# Mutating a nanobody against a DinB family protein

The target was a DinB family protein from the Bacillaceae, and the site lay across helices and loops rich in acidic residues. All structures and binding effects here were computed and should not be read as experimental findings.

Target sequence: MINGGNTMSSIVLGQFNKVRGWTIQISEKLSEEMVNIQPEGFNNTIKWHLGHLVTETEYFMFELSKRPMNIPDHYNDFFAPGTKPANWIGQAPPLTELINELKDQLKRVNENPFETFHQILEKPVHGFTTMMDAASFSVLHESVHIGHIEAMERLLKISDL

Starting nanobody: DVQLVESGGGVVQPGGSLRLSCVASGYTSGIYSGGWYRQAPGKEREKVAHIYSGGSTYYADSAKGRFTISRDESKNTVYLQMNSLRPEDTAAYYCRALEGELRLFYWGQGTLVTVSS

Folding the sequences together gives this model.
Amino acid sequence: MINGGNTMSSIVLGQFNKVRGWTIQISEKLSEEMVNIQPEGFNNTIKWHLGHLVTETEYFMFELSKRPMNIPDHYNDFFAPGTKPANWIGQAPPLTELINELKDQLKRVNENPFETFHQILEKPVHGFTTMMDAASFSVLHESVHIGHIEAMERLLKISDL
Amino acid sequence: DVQLVESGGGVVQPGGSLRLSCVASGYTSGIYSGGWYRQAPGKEREKVAHIYSGGSTYYADSAKGRFTISRDESKNTVYLQMNSLRPEDTAAYYCRALEGELRLFYWGQGTLVTVSS
């Protein structure tokens, strides 16, 4: 059957499919108005979290393996680590665009060859040395942000928007 | 920590040219992407030009055809060549760059460009 390396790749990919499925499902229930509200006690908006997931997943799953990126180049201006809506200059992408990017990215991640997961990174990143490390972290990272999104969604729904 | 240092600002007559430089120094693996913003007195800061990691570029409508952004990866430097300068280009120009390892944005302290007749 699949050896240990391929089995771990299947597990990581399966977890990514699960978590991205949840992200898309939540995002499709939201409105442009809701995703732009910064709830009290939060430093960001749901739009920021969704854009951040698109941007960071593209980095971890594609750029670190030297595969072509396929998201708008300016996403880093809005969604790179340390950015926040209060500091945005210019117009951030709309929710519908972010949902389309989340779906396209899900498709493209599933098209990656399993061999890619064993690729050695050109430079260590956050202590990671292989694509498997980076991909596993990307799943963990998305799970954390889904938690924030769900908390924000709950708060907005019990508040008078 | 990373520092961005701008240079090349100054006073020029309309129609003149300036070349701004932004050098990244300190502990860094280089510039992942970088660009220039400007802020005139009493106005909001605006994005002028940006060069992305893949080499694609952005220019504001006010800069297209007159300004050229470029980078020298070996020197951790981003350049803005500004030609055919107009009085409305008068502003403080700020470098903004995304560092290559942590992918955090940094700002320079700014360099003044004055275009006066």

Numbering runs sequentially along each chain and follows no antibody scheme. The helices of the site supplied Thr55, Glu56, Tyr59, Glu63, His74, Asn76 and Asp77, and its loops supplied Met69, Asp73, Ala80 to Thr83, Ile89 and His126. The nanobody met this surface with its framework and all three variable loops, CDR1 to CDR3. Each mutant was built on the best design so far and compared with it, and every mutation was in the binder.

## Mutant 1

Tyr52 to His in CDR2 was paired with Gly100 to Asn in CDR3. The tyrosine had packed against target Asp73 and His74 and hydrogen-bonded to Asp77, while the glycine grazed target Tyr59. Predicted binding got much worse. No reliable pose emerged, leaving the cause open, although histidine may have been too short to replace tyrosine.

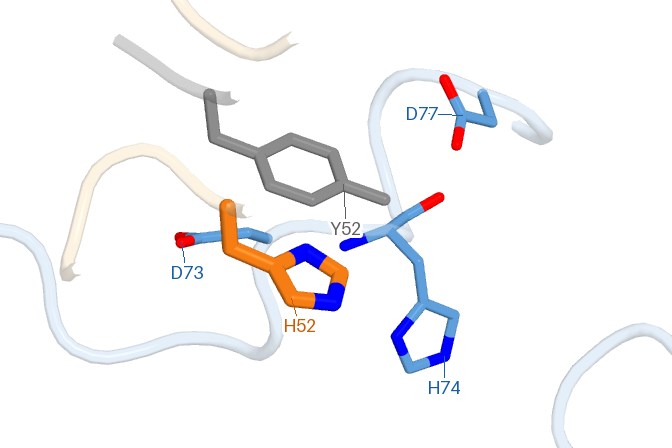
Tyr52 to His, with the old side chain gray, the new one orange, and target Asp73, His74 and Asp77 blue. These views use one predicted model apiece and draw its polar contacts as dashes; only those that persist from model to model count as bonds in the text.

## Mutant 2

Two CDR3 neighbors changed, Leu104 to Ile and Phe105 to Tyr. The leucine had rested on target Pro81, and the phenylalanine on target Asn76, Asp77, Ala80 and Thr83. The modelled interaction lost much of its strength. The binder could not be placed with confidence, suggesting that even an altered branch point and an added hydroxyl could together spoil the fit.

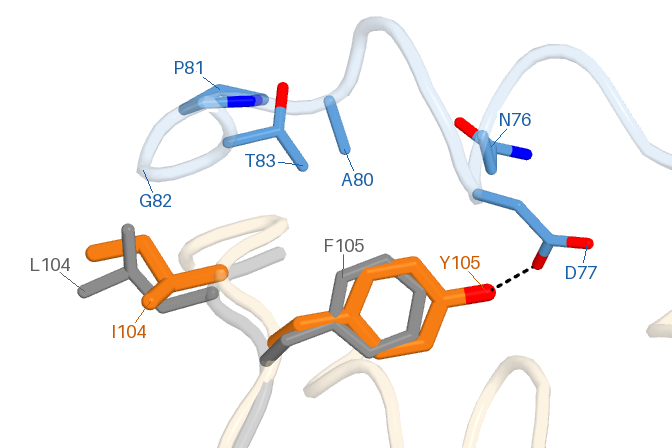
Phe105 to Tyr and Leu104 to Ile near target Asn76, Asp77, Ala80 and Pro81.

## Mutant 3

Arg96 to Phe accompanied Leu104 to Tyr, both in CDR3. The arginine had brushed target Asp77 and Thr83, and the leucine lay against target Pro81. Introducing the pair sharply lowered predicted affinity. The pose was uncertain, but lost positive charge near an acid or crowding at the proline could have contributed.

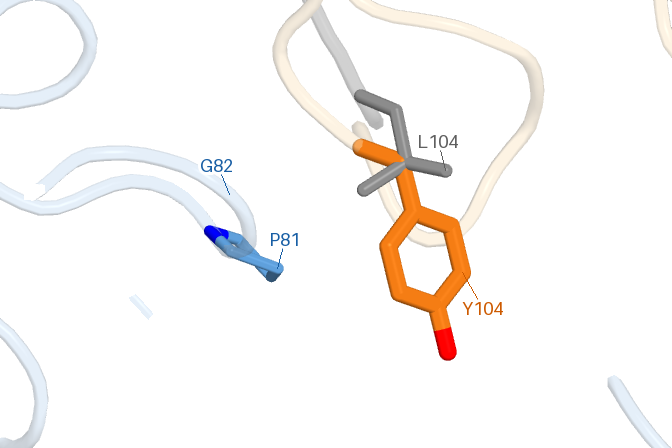
Leu104 to Tyr beside target Pro81 and Gly82.

## Mutant 4

Tyr32 to Arg in CDR1 came with Arg103 to Lys in CDR3. The tyrosine had packed on target Glu63 and hydrogen-bonded to it. The arginine had formed a salt bridge with target Glu56, hydrogen-bonded to Asn76 and packed on Tyr59 and Pro81.

When the binder carried both, its expected affinity fell steeply, and no dependable pose was found. Lysine keeps the charge but lacks arginine's flat, multi-donor guanidinium group, which may have been needed to serve several partners.

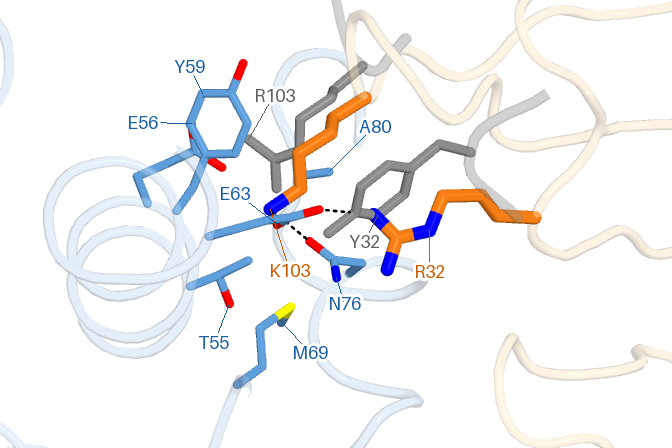
Arg103 to Lys and Tyr32 to Arg near target Glu56, Tyr59, Glu63 and Asn76.

## Mutant 5

CDR2 received Tyr52 to Val and Ser56 to Asn. The tyrosine had contacted target Asp73, His74 and Asp77, and the serine had hydrogen-bonded to the same Asp73. The modelled complex seemed far more loosely bound. Its geometry was unresolved, though valine could probably cover little of the ring's footprint.

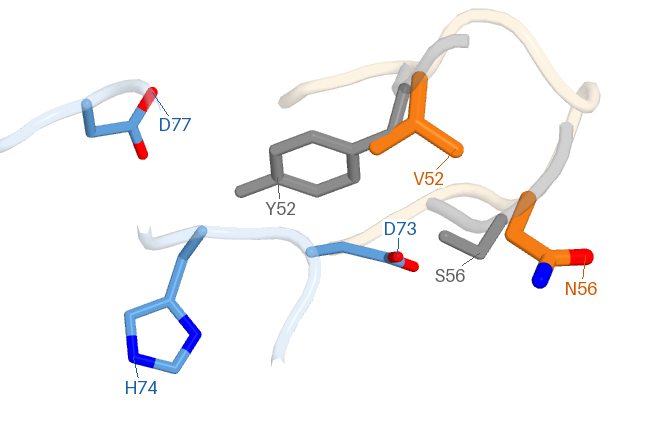
Tyr52 to Val and Ser56 to Asn, laid onto the earlier design's pose, near target Asp73, His74 and Asp77.

## Mutant 6

Tyr52 to Asn was combined with Leu104 to Phe, replacing residues that had packed on target Asp73 and His74 and on target Pro81, respectively. Computed binding worsened greatly. No trustworthy pose was obtained, so lost surface at binder position 52 and added bulk at 104 both remained possible causes.

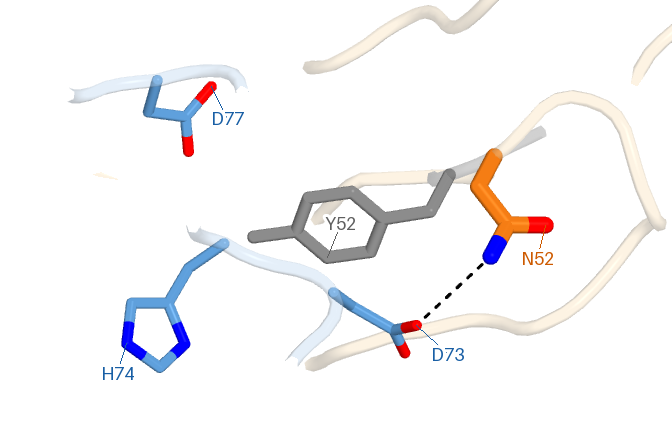
Tyr52 to Asn beside target Asp73, His74 and Asp77.

## Mutant 7

Ser29 to Gly in CDR1 was joined by Ser53 to Arg in CDR2. Neither serine had made steady contact with the target. The interaction gained predicted strength over the best design so far, and both mutations were carried forward.

The glycine still had no regular partner, but the arginine packed on target Glu63 and formed a salt bridge with it. A long, positive side chain reaching an acid was the likelier explanation, although neither mutation was tried alone.

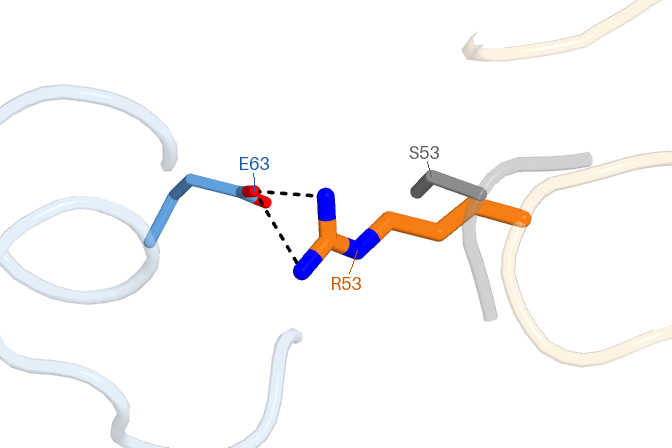
Ser53 to Arg beside target Glu63.

## Mutant 8

Tyr32 to Asp and Leu104 to Val replaced a hydrogen-bond partner of target Glu63 and a packing partner of target Pro81. Introducing them lowered predicted affinity greatly. The aspartate put negative charge close to that glutamate, and the shorter valine scarcely reached the proline. Repulsion and weaker packing probably both counted.

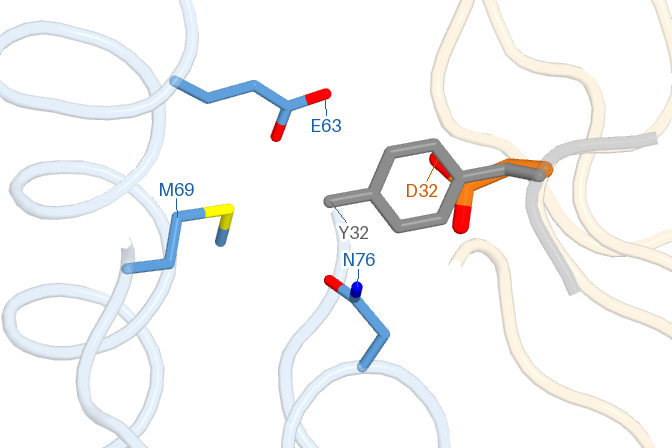
Tyr32 to Asp near target Glu63, Met69 and Asn76.

## Mutant 9

Leu104 to Phe and Phe105 to Trp enlarged residues that had packed on target Pro81 and on target Asn76 and Asp77, respectively. With both aboard, expected affinity fell a long way. Those contacts survived, and the tryptophan added a hydrogen bond to the backbone of target Asn76. However, binder Tyr32 lost its hydrogen bond to target Glu63, suggesting that the extra bulk shifted the binder.

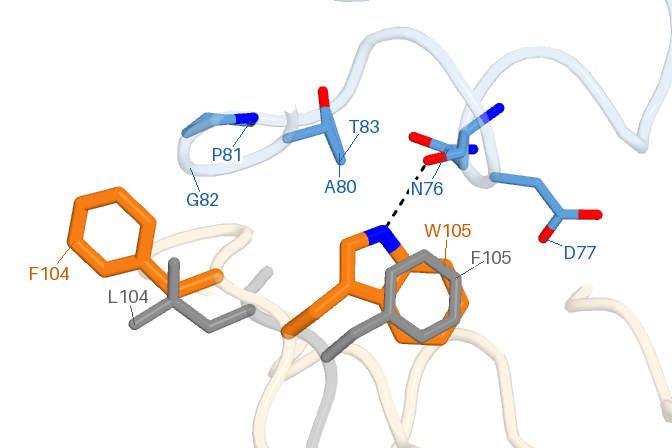
Phe105 to Trp and Leu104 to Phe near target Asn76, Asp77, Ala80 and Pro81.

## Mutant 10

Arg96 to Val came with Phe105 to Arg. The original arginine had lightly touched target Asp77 and Thr83, and the ring had packed on target Asn76 and Asp77. The complex seemed much looser in the prediction and had no well-defined pose. Relocating the charge apparently could not make up for the side chains removed.

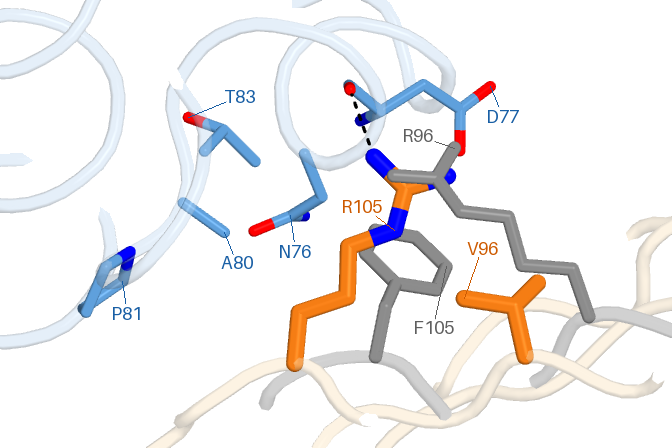
Phe105 to Arg and Arg96 to Val near target Asn76, Asp77 and Thr83.

## Mutant 11

Gly34 to Ala in CDR1 was paired with Ser56 to Thr. The glycine had no steady target contact, whereas the serine hydrogen-bonded to target Asp73. Predicted binding got better, and both mutations were kept.

The alanine stayed out of contact and the threonine only skimmed the aspartate, so the contacts did not explain the gain. Alanine is less flexible than glycine and might have steadied the loop.

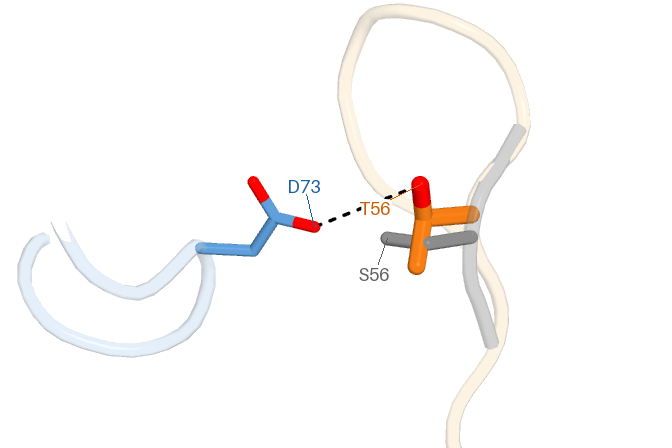
Ser56 to Thr beside target Asp73.

## Mutant 12

Tyr52 to Phe removed the hydroxyl that had bonded to target Asp77, while Phe105 to Leu removed a ring lying on target Asn76, Asp77 and Ala80. The modelled interaction was far weaker than in the best design so far. With no convincing pose, either loss could have been responsible.

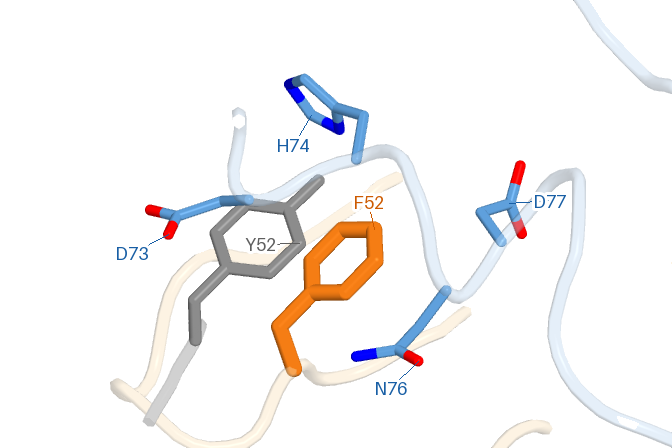
Tyr52 to Phe near target Asp73, His74, Asn76 and Asp77.

## Mutant 13

Tyr52 to Asn and Phe105 to Leu replaced the two rings that together covered target Asp73, His74, Asn76, Asp77 and Ala80. Introducing them cut computed affinity severely. The asparagine reached only target Asp73 and the leucine only target Asp77, so the smaller side chains probably covered too little surface.

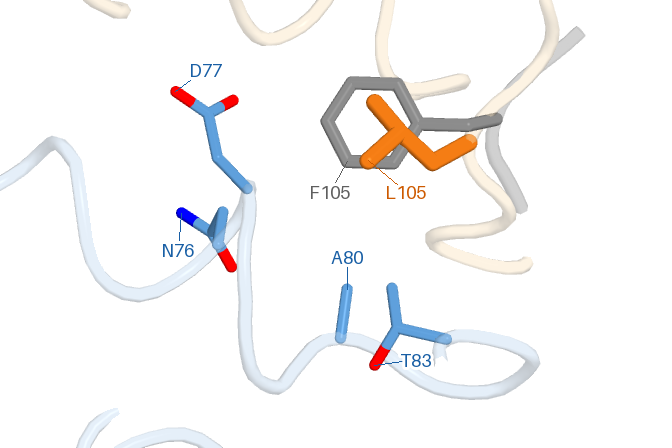
Phe105 to Leu near target Asn76, Asp77, Ala80 and Thr83.

## Mutant 14

Ser33 to Glu in CDR1 accompanied Thr56 to Ile. The serine had lacked a steady target partner, and the threonine had grazed target Asp73. When the binder carried both, its expected affinity rose, and this became the best design so far.

The isoleucine's contact remained marginal. The glutamate hydrogen-bonded to target Asn76 but sat near the like charge of target Asp77, which now formed a salt bridge with binder Arg96. The new bonds may have outweighed the repulsion, though the two mutations were not separated.

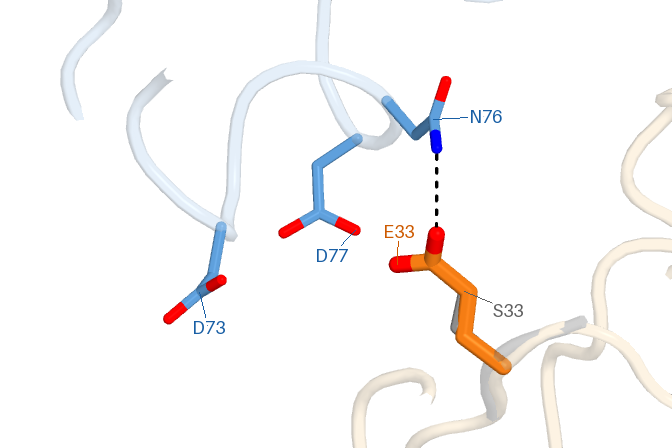
Ser33 to Glu near target Asp73, Asn76 and Asp77.

## Mutant 15

Tyr52 to Arg was combined with Phe105 to Thr. The tyrosine had packed on target Asp73 and His74, and the phenylalanine on target Asn76, Asp77 and Ala80. The predicted complex seemed far less tightly bound.

The arginine formed a salt bridge with target Asp73, and binder Lys47 and His50 gained hydrogen bonds to target His74 and Asp73, respectively. Yet the threonine made no steady contact, and binder Arg103 lost its bond to target Asn76. New polar contacts apparently could not replace two rings.

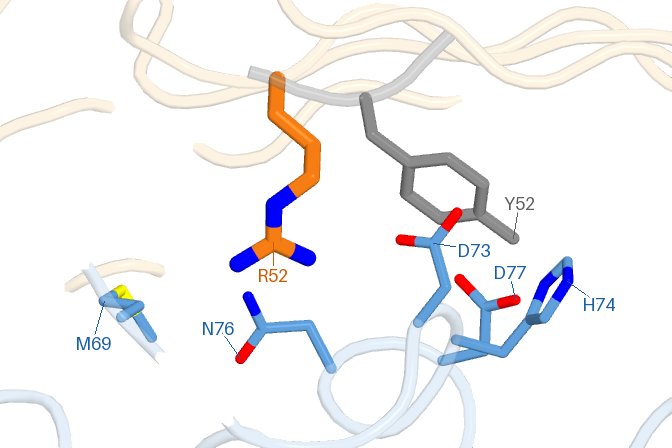
Tyr52 to Arg near target Asp73, His74 and Asp77.

## Mutant 16

Ile56 to Val shortened a residue that hardly touched target Asp73, and Phe105 to Tyr extended the ring on target Asn76, Asp77 and Ala80. Modelled binding got worse. The valine remained peripheral, while the tyrosine hydrogen-bonded to target Asp77, and binder Arg96 lost its salt bridge there. The hydroxyl may have competed for that carboxylate.

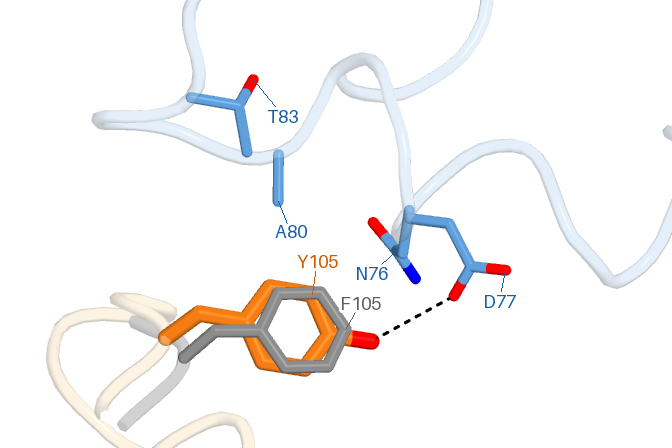
Phe105 to Tyr near target Asn76, Asp77, Ala80 and Thr83.

## Mutant 17

Tyr52 to Ala came with Leu98 to Gln in CDR3. The tyrosine had lain against target Asp73 and His74, and the leucine against target Asn76. The interaction lost a great deal of predicted strength. The glutamine kept its packing, but the alanine reached only the aspartate. Lost ring surface was a plausible cause, though glutamine's polarity could also have cost something.

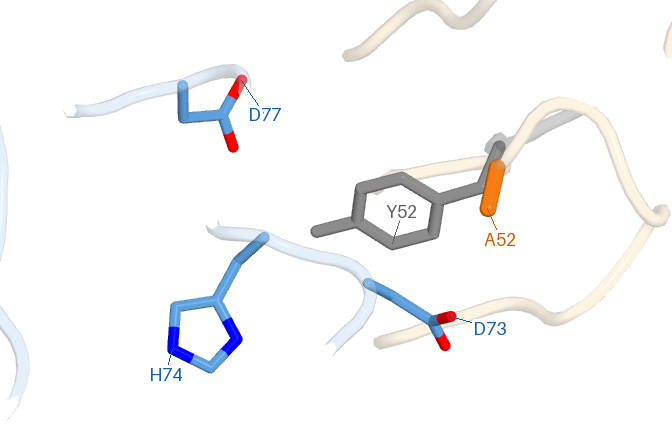
Tyr52 to Ala near target Asp73, His74 and Asp77.

## Mutant 18

Leu104 to Met and Phe105 to Tyr altered the residues resting on target Pro81 and on target Asn76, Asp77 and Ala80. Introducing them lowered predicted affinity. The methionine still packed on the proline, but the tyrosine left target Ala80 and hydrogen-bonded to Asp77. Binder Arg96 again lost its salt bridge, supporting the idea of competition.

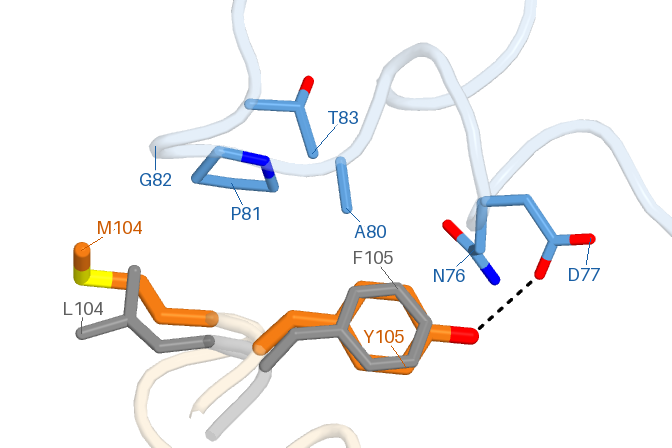
Phe105 to Tyr and Leu104 to Met near target Asn76, Asp77, Ala80 and Pro81.

## What the predictions favored

Mutant 14 was the best overall, with a confidently modelled interface and far better predicted binding than the start. It carried Ser29 to Gly, Ser33 to Glu, Gly34 to Ala, Ser53 to Arg and Ser56 to Ile.

Final nanobody: DVQLVESGGGVVQPGGSLRLSCVASGYTGGIYEAGWYRQAPGKEREKVAHIYRGGITYYADSAKGRFTISRDESKNTVYLQMNSLRPEDTAAYYCRALEGELRLFYWGQGTLVTVSS

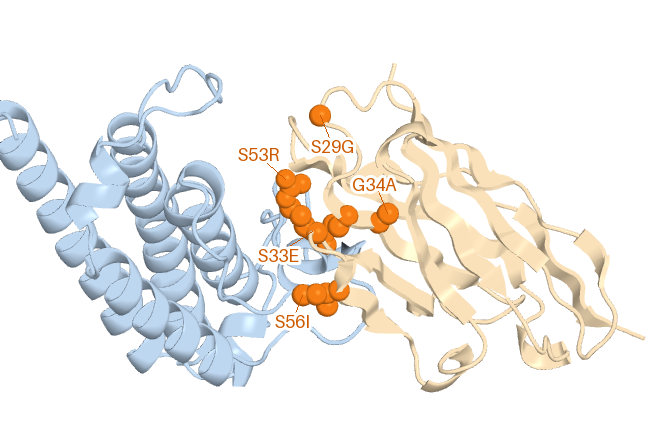
The final complex, with the target pale blue, the binder pale orange and the side chains that differ from the start as orange spheres.

The predictions favored positive side chains facing the target's acids: binder Arg103 at Glu56, Arg53 at Glu63, and Arg96 and Lys47 at Asp77. They also favored rings of particular sizes, with binder Tyr32 on target Glu63, Tyr52 on Asp73 and His74, and Phe105 on Asn76, Asp77 and Ala80. Binder Leu104 suited target Pro81, while binder Leu98 and Glu33 met target Asn76. Framework Tyr37, Arg45 and Trp107, never varied, packed on target Ile89.

Because mutations came in pairs, individual effects remained inferences. Even so, the predictions argued against replacing binder Tyr52 or Phe105, changing the shape of Leu104, removing Arg96 or Arg103, or placing an acid beside target Glu63. They favored keeping that core intact and varying nearby positions that had made little or no contact.